Side-chain chemistry of a nanobody interface with a Flavobacterium sorting domain

A surface that mixes greasy and charged groups poses a chemical problem: a binder must cover the former without stranding the latter away from water. The site on the T9SS type B sorting domain-containing protein from Flavobacterium was of this kind, with tyrosine, phenylalanine and leucine among lysines and a glutamate. All structures and binding effects here were calculated, and only experiments could confirm them.

Target sequence: MLIIRITVYDNKGCATVTIPVTVINYPNYFTPNGDDHNEFWNIGDLEKDPNAKNYIFDRYGKLLKQIKPSRSSGWDGTMNAQQLPSTDYWFTVTYTENGEIKEFKAHFSLKR

Starting nanobody: EVQLVESGGGLVQAGGSLRLSCVASGIIDSYGPMAWYRQPPGNERDWVATILRKDKNYADSVKGRFTVSRDNAKNTLYLQMNSLEPEDTATYYCWDTDNDIWGQGTLVTVSS

Folding the sequences together gives this model.
Amino acid sequence: MLIIRITVYDNKGCATVTIPVTVINYPNYFTPNGDDHNEFWNIGDLEKDPNAKNYIFDRYGKLLKQIKPSRSSGWDGTMNAQQLPSTDYWFTVTYTENGEIKEFKAHFSLKR
Amino acid sequence: EVQLVESGGGLVQAGGSLRLSCVASGIIDSYGPMAWYRQPPGNERDWVATILRKDKNYADSVKGRFTVSRDNAKNTLYLQMNSLEPEDTATYYCWDTDNDIWGQGTLVTVSS
């Protein structure tokens, strides 16, 4: 997880505000096809945060899996032992920053 | 330690309405997702709705007729079911994903 600070200046060059911006890197895809490469999807940036929770959904909003990035190798692309289709999936990750619960949402691709 | 109890099921005529409740006996994460599932007689359990914080998502078969909601002060998840059809006949279950706990179910029968 990367924190970037953005400082806004007025037209006289004086700083008016500095804003921290959190950047979370995540894999855009994975390939759970049984070749022992890219078999799991997870957010490696959050593996050291024991409070982070990552929820994976299909395109309809059905919850498919919960991952705690610090405690799991990730999602293998199945639900109830059934392989799910090669398409896009969405996630919401929640984490704590400065005593507040924050969330980040994005999507990734399952490719077989 | 956390237990979920569904209620509000019963027999209703097609076109009617019911409101299901799911009460948690314990501390649940009000920011974690909860879901409704249903199991029609002789069939597998089907996803109905998910709520995560402010986000509500529904299976296509219930969109516009069902509304999921949550009262965190009462540790209660609701499912308002309107315009019921015989195909909605099922045992309805609530699911707390963080604790991986299901309720015992409440039976809904919609007569034609």
């Amino acid at each position: 997880m990367l924190i970037i600070r953005i400082t806004v200046y007025d037209n006289k060059g004086c700083a008016t505000v500095t804003i921290p911006v959190t950047v979370i890197n995540y894999p855009n895809y994975f390939t759970p096809n049984g070749d022992d490469h890219n078999e799991f999807w997870n957010i490696g940036d959050l593996e050291k945060d024991p409070n982070a929770k990552n929820y994976i959904f299909d395109r309809y909003g059905k919850l498919l899996k919960q991952i705690k990035p610090s405690r799991s190798s990730g999602w293998d692309g199945t639900m109830n032992a059934q392989q799910l289709p090669s398409t896009d999936y969405w996630f919401t990750v929640t984490y704590t920053e400065n005593g507040e619960i924050k969330e980040f949402k994005a999507h990734f691709s399952l490719k077989r | 330690e956390v237990q979920l109890v569904e209620s509000g099921g019963g027999l209703v005529q097609a076109g009617g309405s019911l409101r299901l409740s799911c009460v948690a006996s314990g501390i649940i994460d009000s920011y974690g997702p909860m879901a409704w599932y249903r199991q029609p007689p002789g069939n597998e359990r089907d996803w109905v709705a998910t709520i995560l914080r402010k986000d509500k998502n529904y299976a296509d078969s219930v969109k516009g007729r069902f509304t999921v909601s949550r009262d965190n002060a009462k540790n209660t998840l609701y499912l308002q079911m309107n315009s019921l059809e015989p195909e909605d006949t099922a045992t309805y279950y609530c699911w707390d994903t963080d604790n991986d706990i299901w309720g015992q179910g409440t039976l809904v029968t919609v007569s034609s």

Numbering runs sequentially along each chain, not by an antibody scheme. Every change was made in the nanobody and compared with the working design, the best obtained up to that step.

1. D29I and D98L replaced two aspartates, in CDR1 and CDR3, that formed salt bridges with target Lys53; Asp98 also hydrogen-bonded to target Tyr55 and Gln66. The pair was predicted to impair binding severely, and no reliable pose emerged. Hydrocarbon side chains probably left the lysine without a partner.

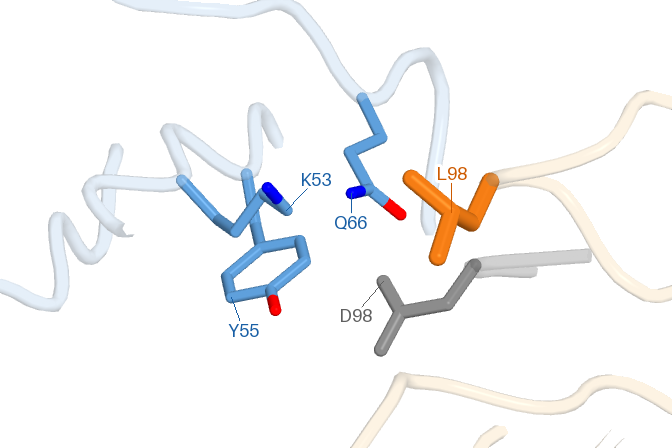
D98L beside target Lys53, Tyr55 and Gln66, with the old side chain gray, the new one orange and target residues blue. In every panel, a dashed line is a polar contact in that particular model; only those that persist from model to model count as bonds in the text.

2. D29T alone removed the CDR1 salt bridge to target Lys53. The calculation favored it, and it entered the working design. Thr29 made no lasting contact, while binder Leu52 lost its packing on target Tyr55 and binder Asp98 its hydrogen bond to target Gln66. These losses did not explain the gain, but the bridge from position 29 appeared dispensable.

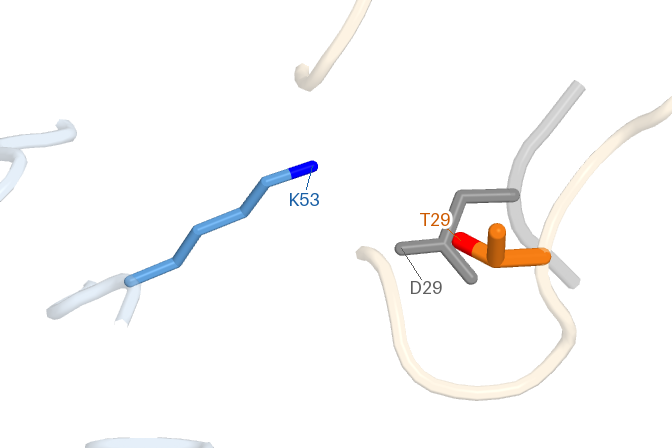
D29T near target Lys53.

3. T97L enlarged a CDR3 residue that rested on target Leu63. Predicted binding was essentially unchanged, so the threonine stayed. Leu97 reached target Tyr55, Leu63 and Gln66, and both contacts lost in step 2 returned, yet the broader contact brought no computed benefit.

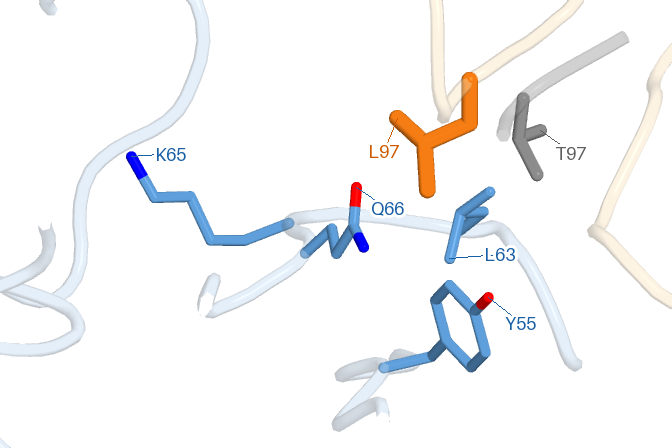
T97L among target Tyr55, Leu63, Lys65 and Gln66.

4. G32A, T50D and N57Q were combined. Gly32 in CDR1 grazed target Tyr55; in CDR2, Thr50 hydrogen-bonded to the backbone of target Gly61 and Asn57 lay against that glycine. A large loss was predicted, with no dependable pose. Burying a charge at position 50 may have been costly, although the three effects could not be separated.

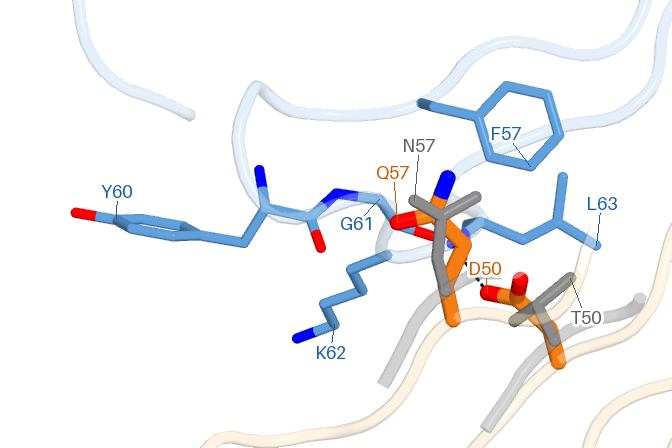
T50D and N57Q beside target Phe57 and the loop from Tyr60 to Leu63.

5. Y58K altered a CDR2 residue that brushed target Tyr60, while D98N neutralized the aspartate engaging target Lys53 and Tyr55. Together they were expected to reduce affinity sharply. The complex could not be modelled with confidence. Asparagine keeps aspartate's shape but cannot form a salt bridge, a plausible cause, though the new lysine may have contributed.

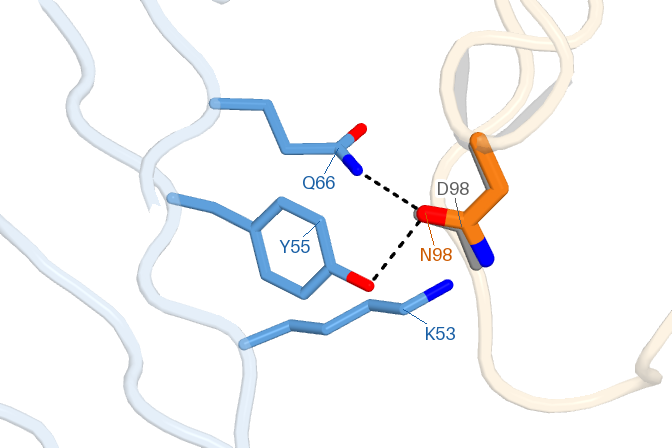
D98N facing target Lys53, Tyr55 and Gln66.

6. G32Y put an aromatic ring where the glycine had only skimmed target Tyr55. It was strongly disfavored by the calculation and gave no credible pose. The ring may have found no room, or the loop may have needed a backbone shape that glycine adopts most easily.

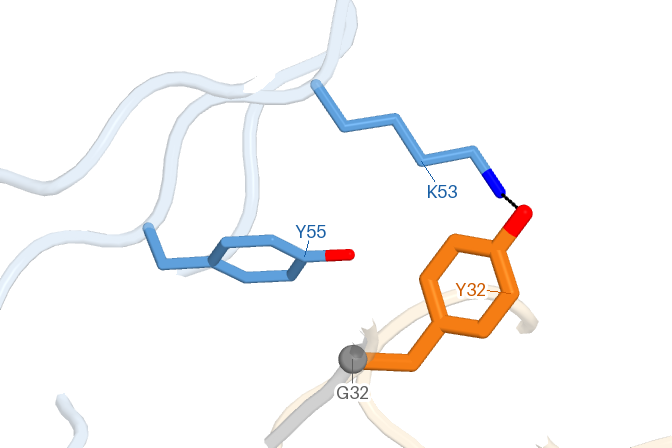
G32Y near target Lys53 and Tyr55.

7. Y31S, G32S and D98E changed the CDR1 tyrosine lying on target Ile101, the adjacent glycine near target Tyr55, and the aspartate bound to target Lys53 and Tyr55. The set was predicted to destabilize the complex. Both serines made only glancing contacts. Glu98 kept the salt bridge but lost the hydrogen bond and packing with target Tyr55, suggesting that length mattered as well as charge, though the serines may have shared responsibility.

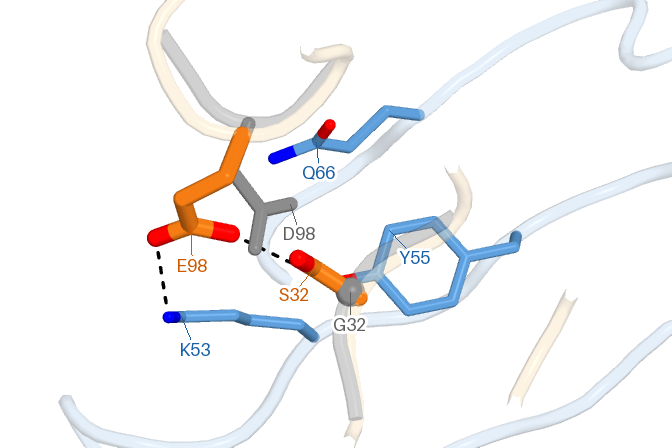
D98E and G32S beside target Lys53, Tyr55 and Gln66.

8. L52G, R53F and D98S removed, respectively, CDR2 packing on target Phe57 and Thr92, a salt bridge to target Glu103, and the contacts with target Lys53 and Tyr55. The predicted loss was large, and the pose was left uncertain. Giving up a hydrophobic contact and two ion pairs at once was probably too much.

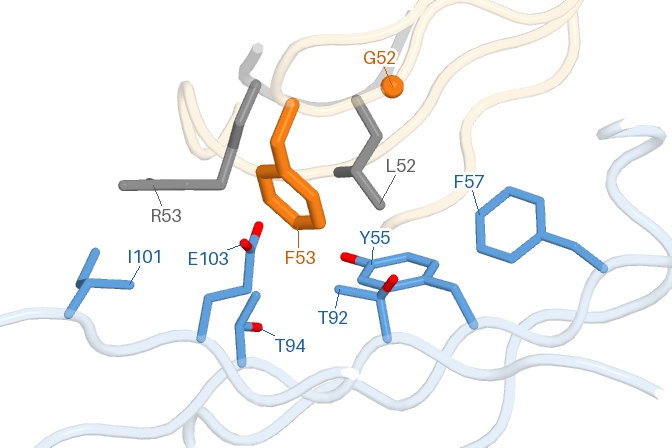
R53F and L52G among target Tyr55, Phe57, Thr92 and Glu103.

9. G32A, now alone, added one methyl group to the glycine near target Tyr55. It was expected to reduce affinity, though less than tyrosine had, and no trustworthy pose was found. Even the smallest side chain thus seemed unwelcome, consistent with tight space or a backbone requirement for glycine.

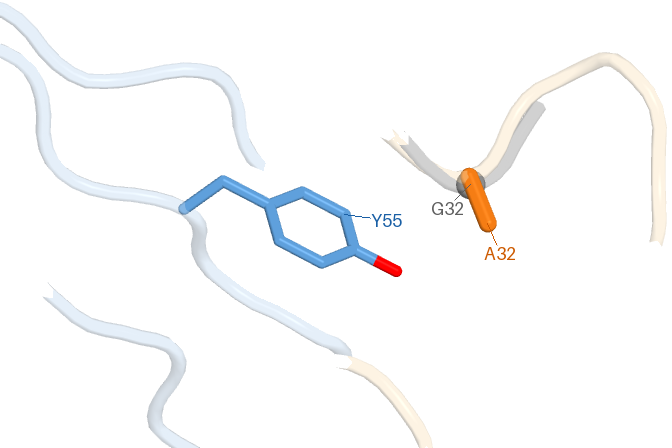
G32A next to target Tyr55.

10. P33V, T50L and W95Y changed the CDR1 proline on target Tyr55, the threonine bonded to the backbone of target Gly61, and the CDR3 tryptophan on target Leu63. This combination was predicted to improve binding and became the working design. Val33 packed against target Tyr55 and Leu63, and Leu50 against target Phe57 and Leu63, whereas Tyr95 had no persistent contact. In the binder, Asn57 took over hydrogen bonding to the target Gly61 backbone, Leu52 regained target Tyr55, and Trp47 lost target Tyr60. Better coverage of the hydrophobic patch was the likely reason, but no single change could be credited.

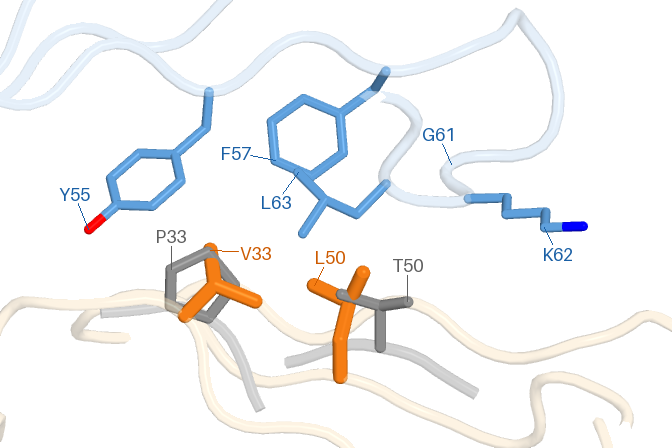
T50L and P33V against target Tyr55, Phe57, Gly61, Lys62 and Leu63.

11. R53K and N57Q conservatively replaced the arginine paired with target Glu103 and the asparagine bonded to target Gly61. The calculation disfavored them heavily, yielding no reliable pose. Charge and amide were both preserved, so geometry may have been responsible: lysine lacks arginine's broad guanidinium group, and glutamine reaches farther than asparagine.

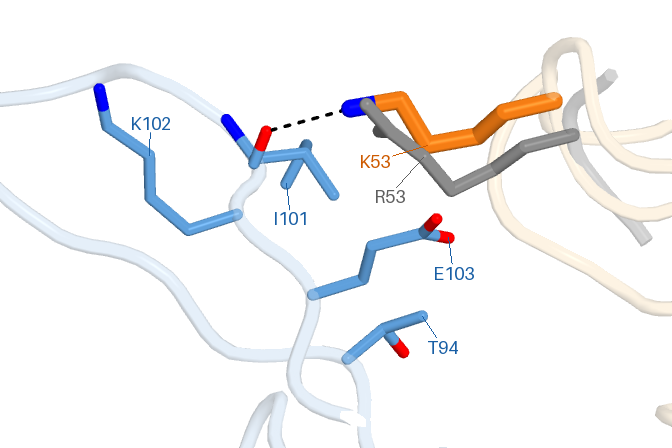
R53K near target Thr94, Ile101, Lys102 and Glu103.

12. Y31Q exchanged the ring resting on target Ile101 for a flexible amide. Expected affinity hardly moved, and the change was not adopted at this step. Gln31 packed on the same isoleucine, so aromaticity seemed unnecessary there.

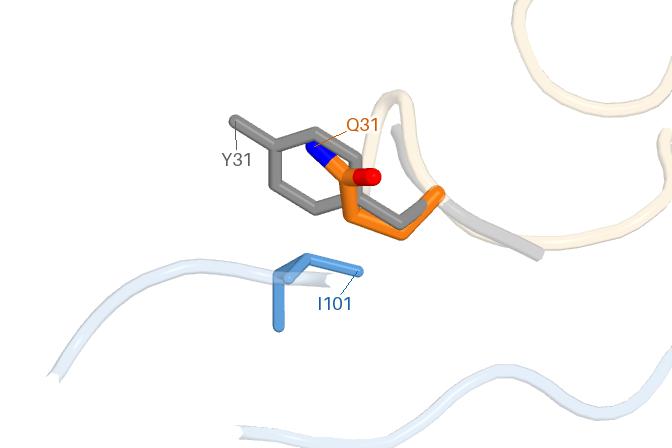
Y31Q against target Ile101.

13. G32S, L52Y and N57F enlarged the glycine near target Tyr55, the leucine on target Tyr55, Phe57 and Thr92, and the asparagine at target Gly61. They were predicted to destabilize the complex greatly, and its arrangement was unresolved. Crowding was plausible, and phenylalanine could not supply the side-chain hydrogen bond.

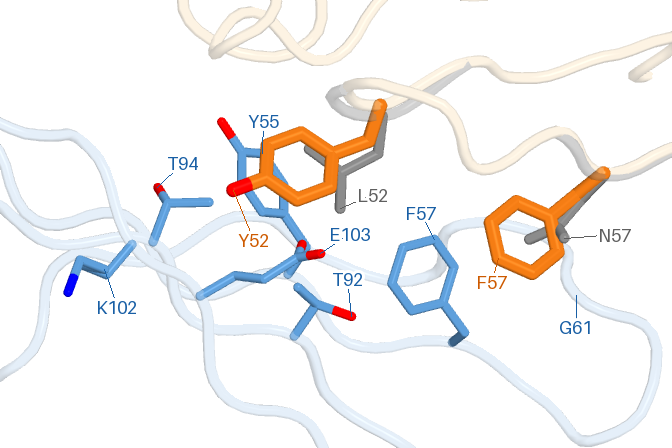
L52Y and N57F overlaid on the working design's pose, near target Tyr55, Phe57, Gly61 and Thr92.

14. D55E lengthened a CDR2 aspartate that paired with target Lys105 close to target Glu103, while N57L removed the amide bonded to target Gly61. A steep predicted loss followed, without a convincing pose. The lost hydrogen bond, or greater repulsion from the target glutamate, could have accounted for it.

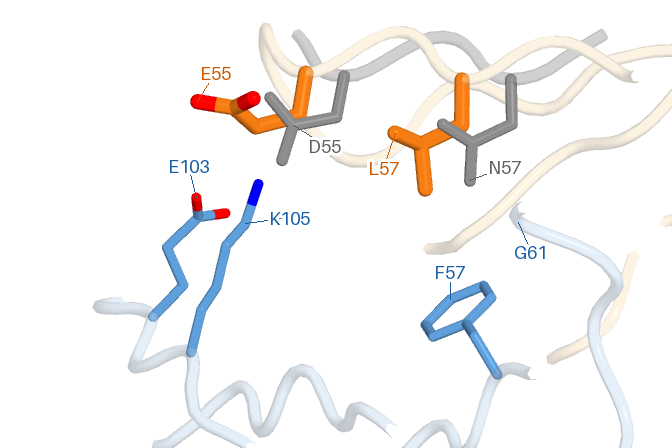
D55E and N57L near target Phe57, Gly61, Glu103 and Lys105.

15. L52Q and R53V replaced the leucine on target Tyr55, Phe57 and Thr92 and the arginine bridging to target Glu103. The two were expected to reduce affinity drastically, and no firm pose resulted. They presumably inverted the local chemistry, offering an amide to aromatic rings and a hydrocarbon to a carboxylate.

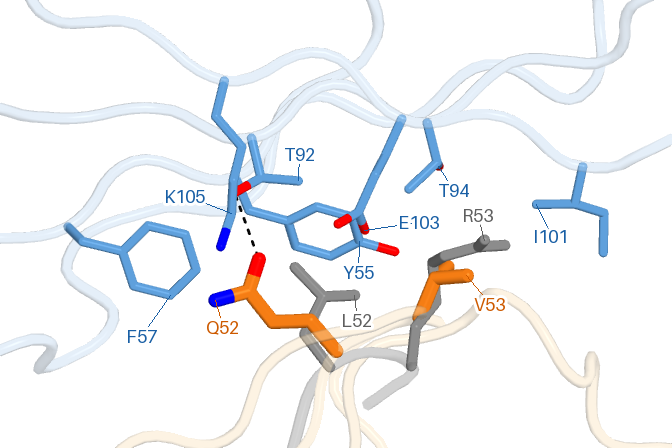
L52Q and R53V among target Tyr55, Phe57, Thr92 and Glu103.

16. Y31Q, at the contact with target Ile101, was paired with T97G, which removed a side chain then touching target Leu63 and Gln66. The result was a predicted gain, and both changes were kept. Gln31 still packed on the isoleucine, and Gly97 only grazed its neighbors. Binder Trp47 recovered target Tyr60, and binder Asp98 gained packing on target Tyr55. Since Y31Q alone had been neutral, the glycine probably made the difference, alone or with Gln31, perhaps by letting the adjacent aspartate settle.

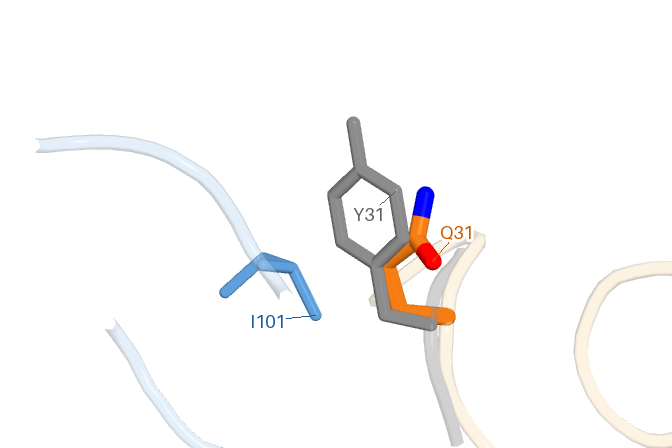
Y31Q beside target Ile101.

The design from step 16 was the best overall, carrying D29T, Y31Q, P33V, T50L, W95Y and T97G. Its interface was modelled confidently, and its predicted binding far surpassed that of the starting nanobody.

Final sequence: EVQLVESGGGLVQAGGSLRLSCVASGIITSQGVMAWYRQPPGNERDWVALILRKDKNYADSVKGRFTVSRDNAKNTLYLQMNSLEPEDTATYYCYDGDNDIWGQGTLVTVSS

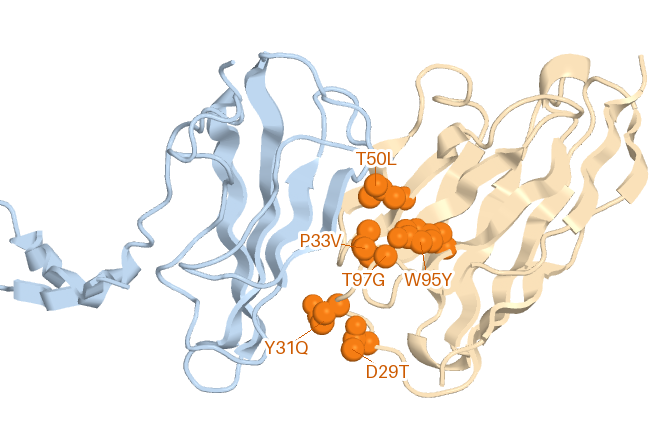
The final complex, with the target pale blue, the binder pale orange and side chains differing from the start as orange spheres.

Overall, the predictions favored aliphatic binder residues, Val33, Leu50 and Leu52, over the target patch of Tyr55, Phe57 and Leu63, with framework Trp47 covering the target loop from Tyr60 to Lys62. Around this core they favored specific polar partners: Asp98 for target Lys53 and Tyr55, Arg53 for target Glu103, Asp55 for target Lys105, and Asn57 for the target Gly61 backbone. Every variant altering these four residues or Leu52 fared worse, even with conservative replacements, although none was tested singly. Binder position 31 accepted tyrosine or glutamine, position 97 needed no side chain, and position 29 did better with threonine than aspartate. The calculations argued against any side chain tried in place of binder Gly32, against disturbing the polar partners, and against assuming that more contact means tighter binding.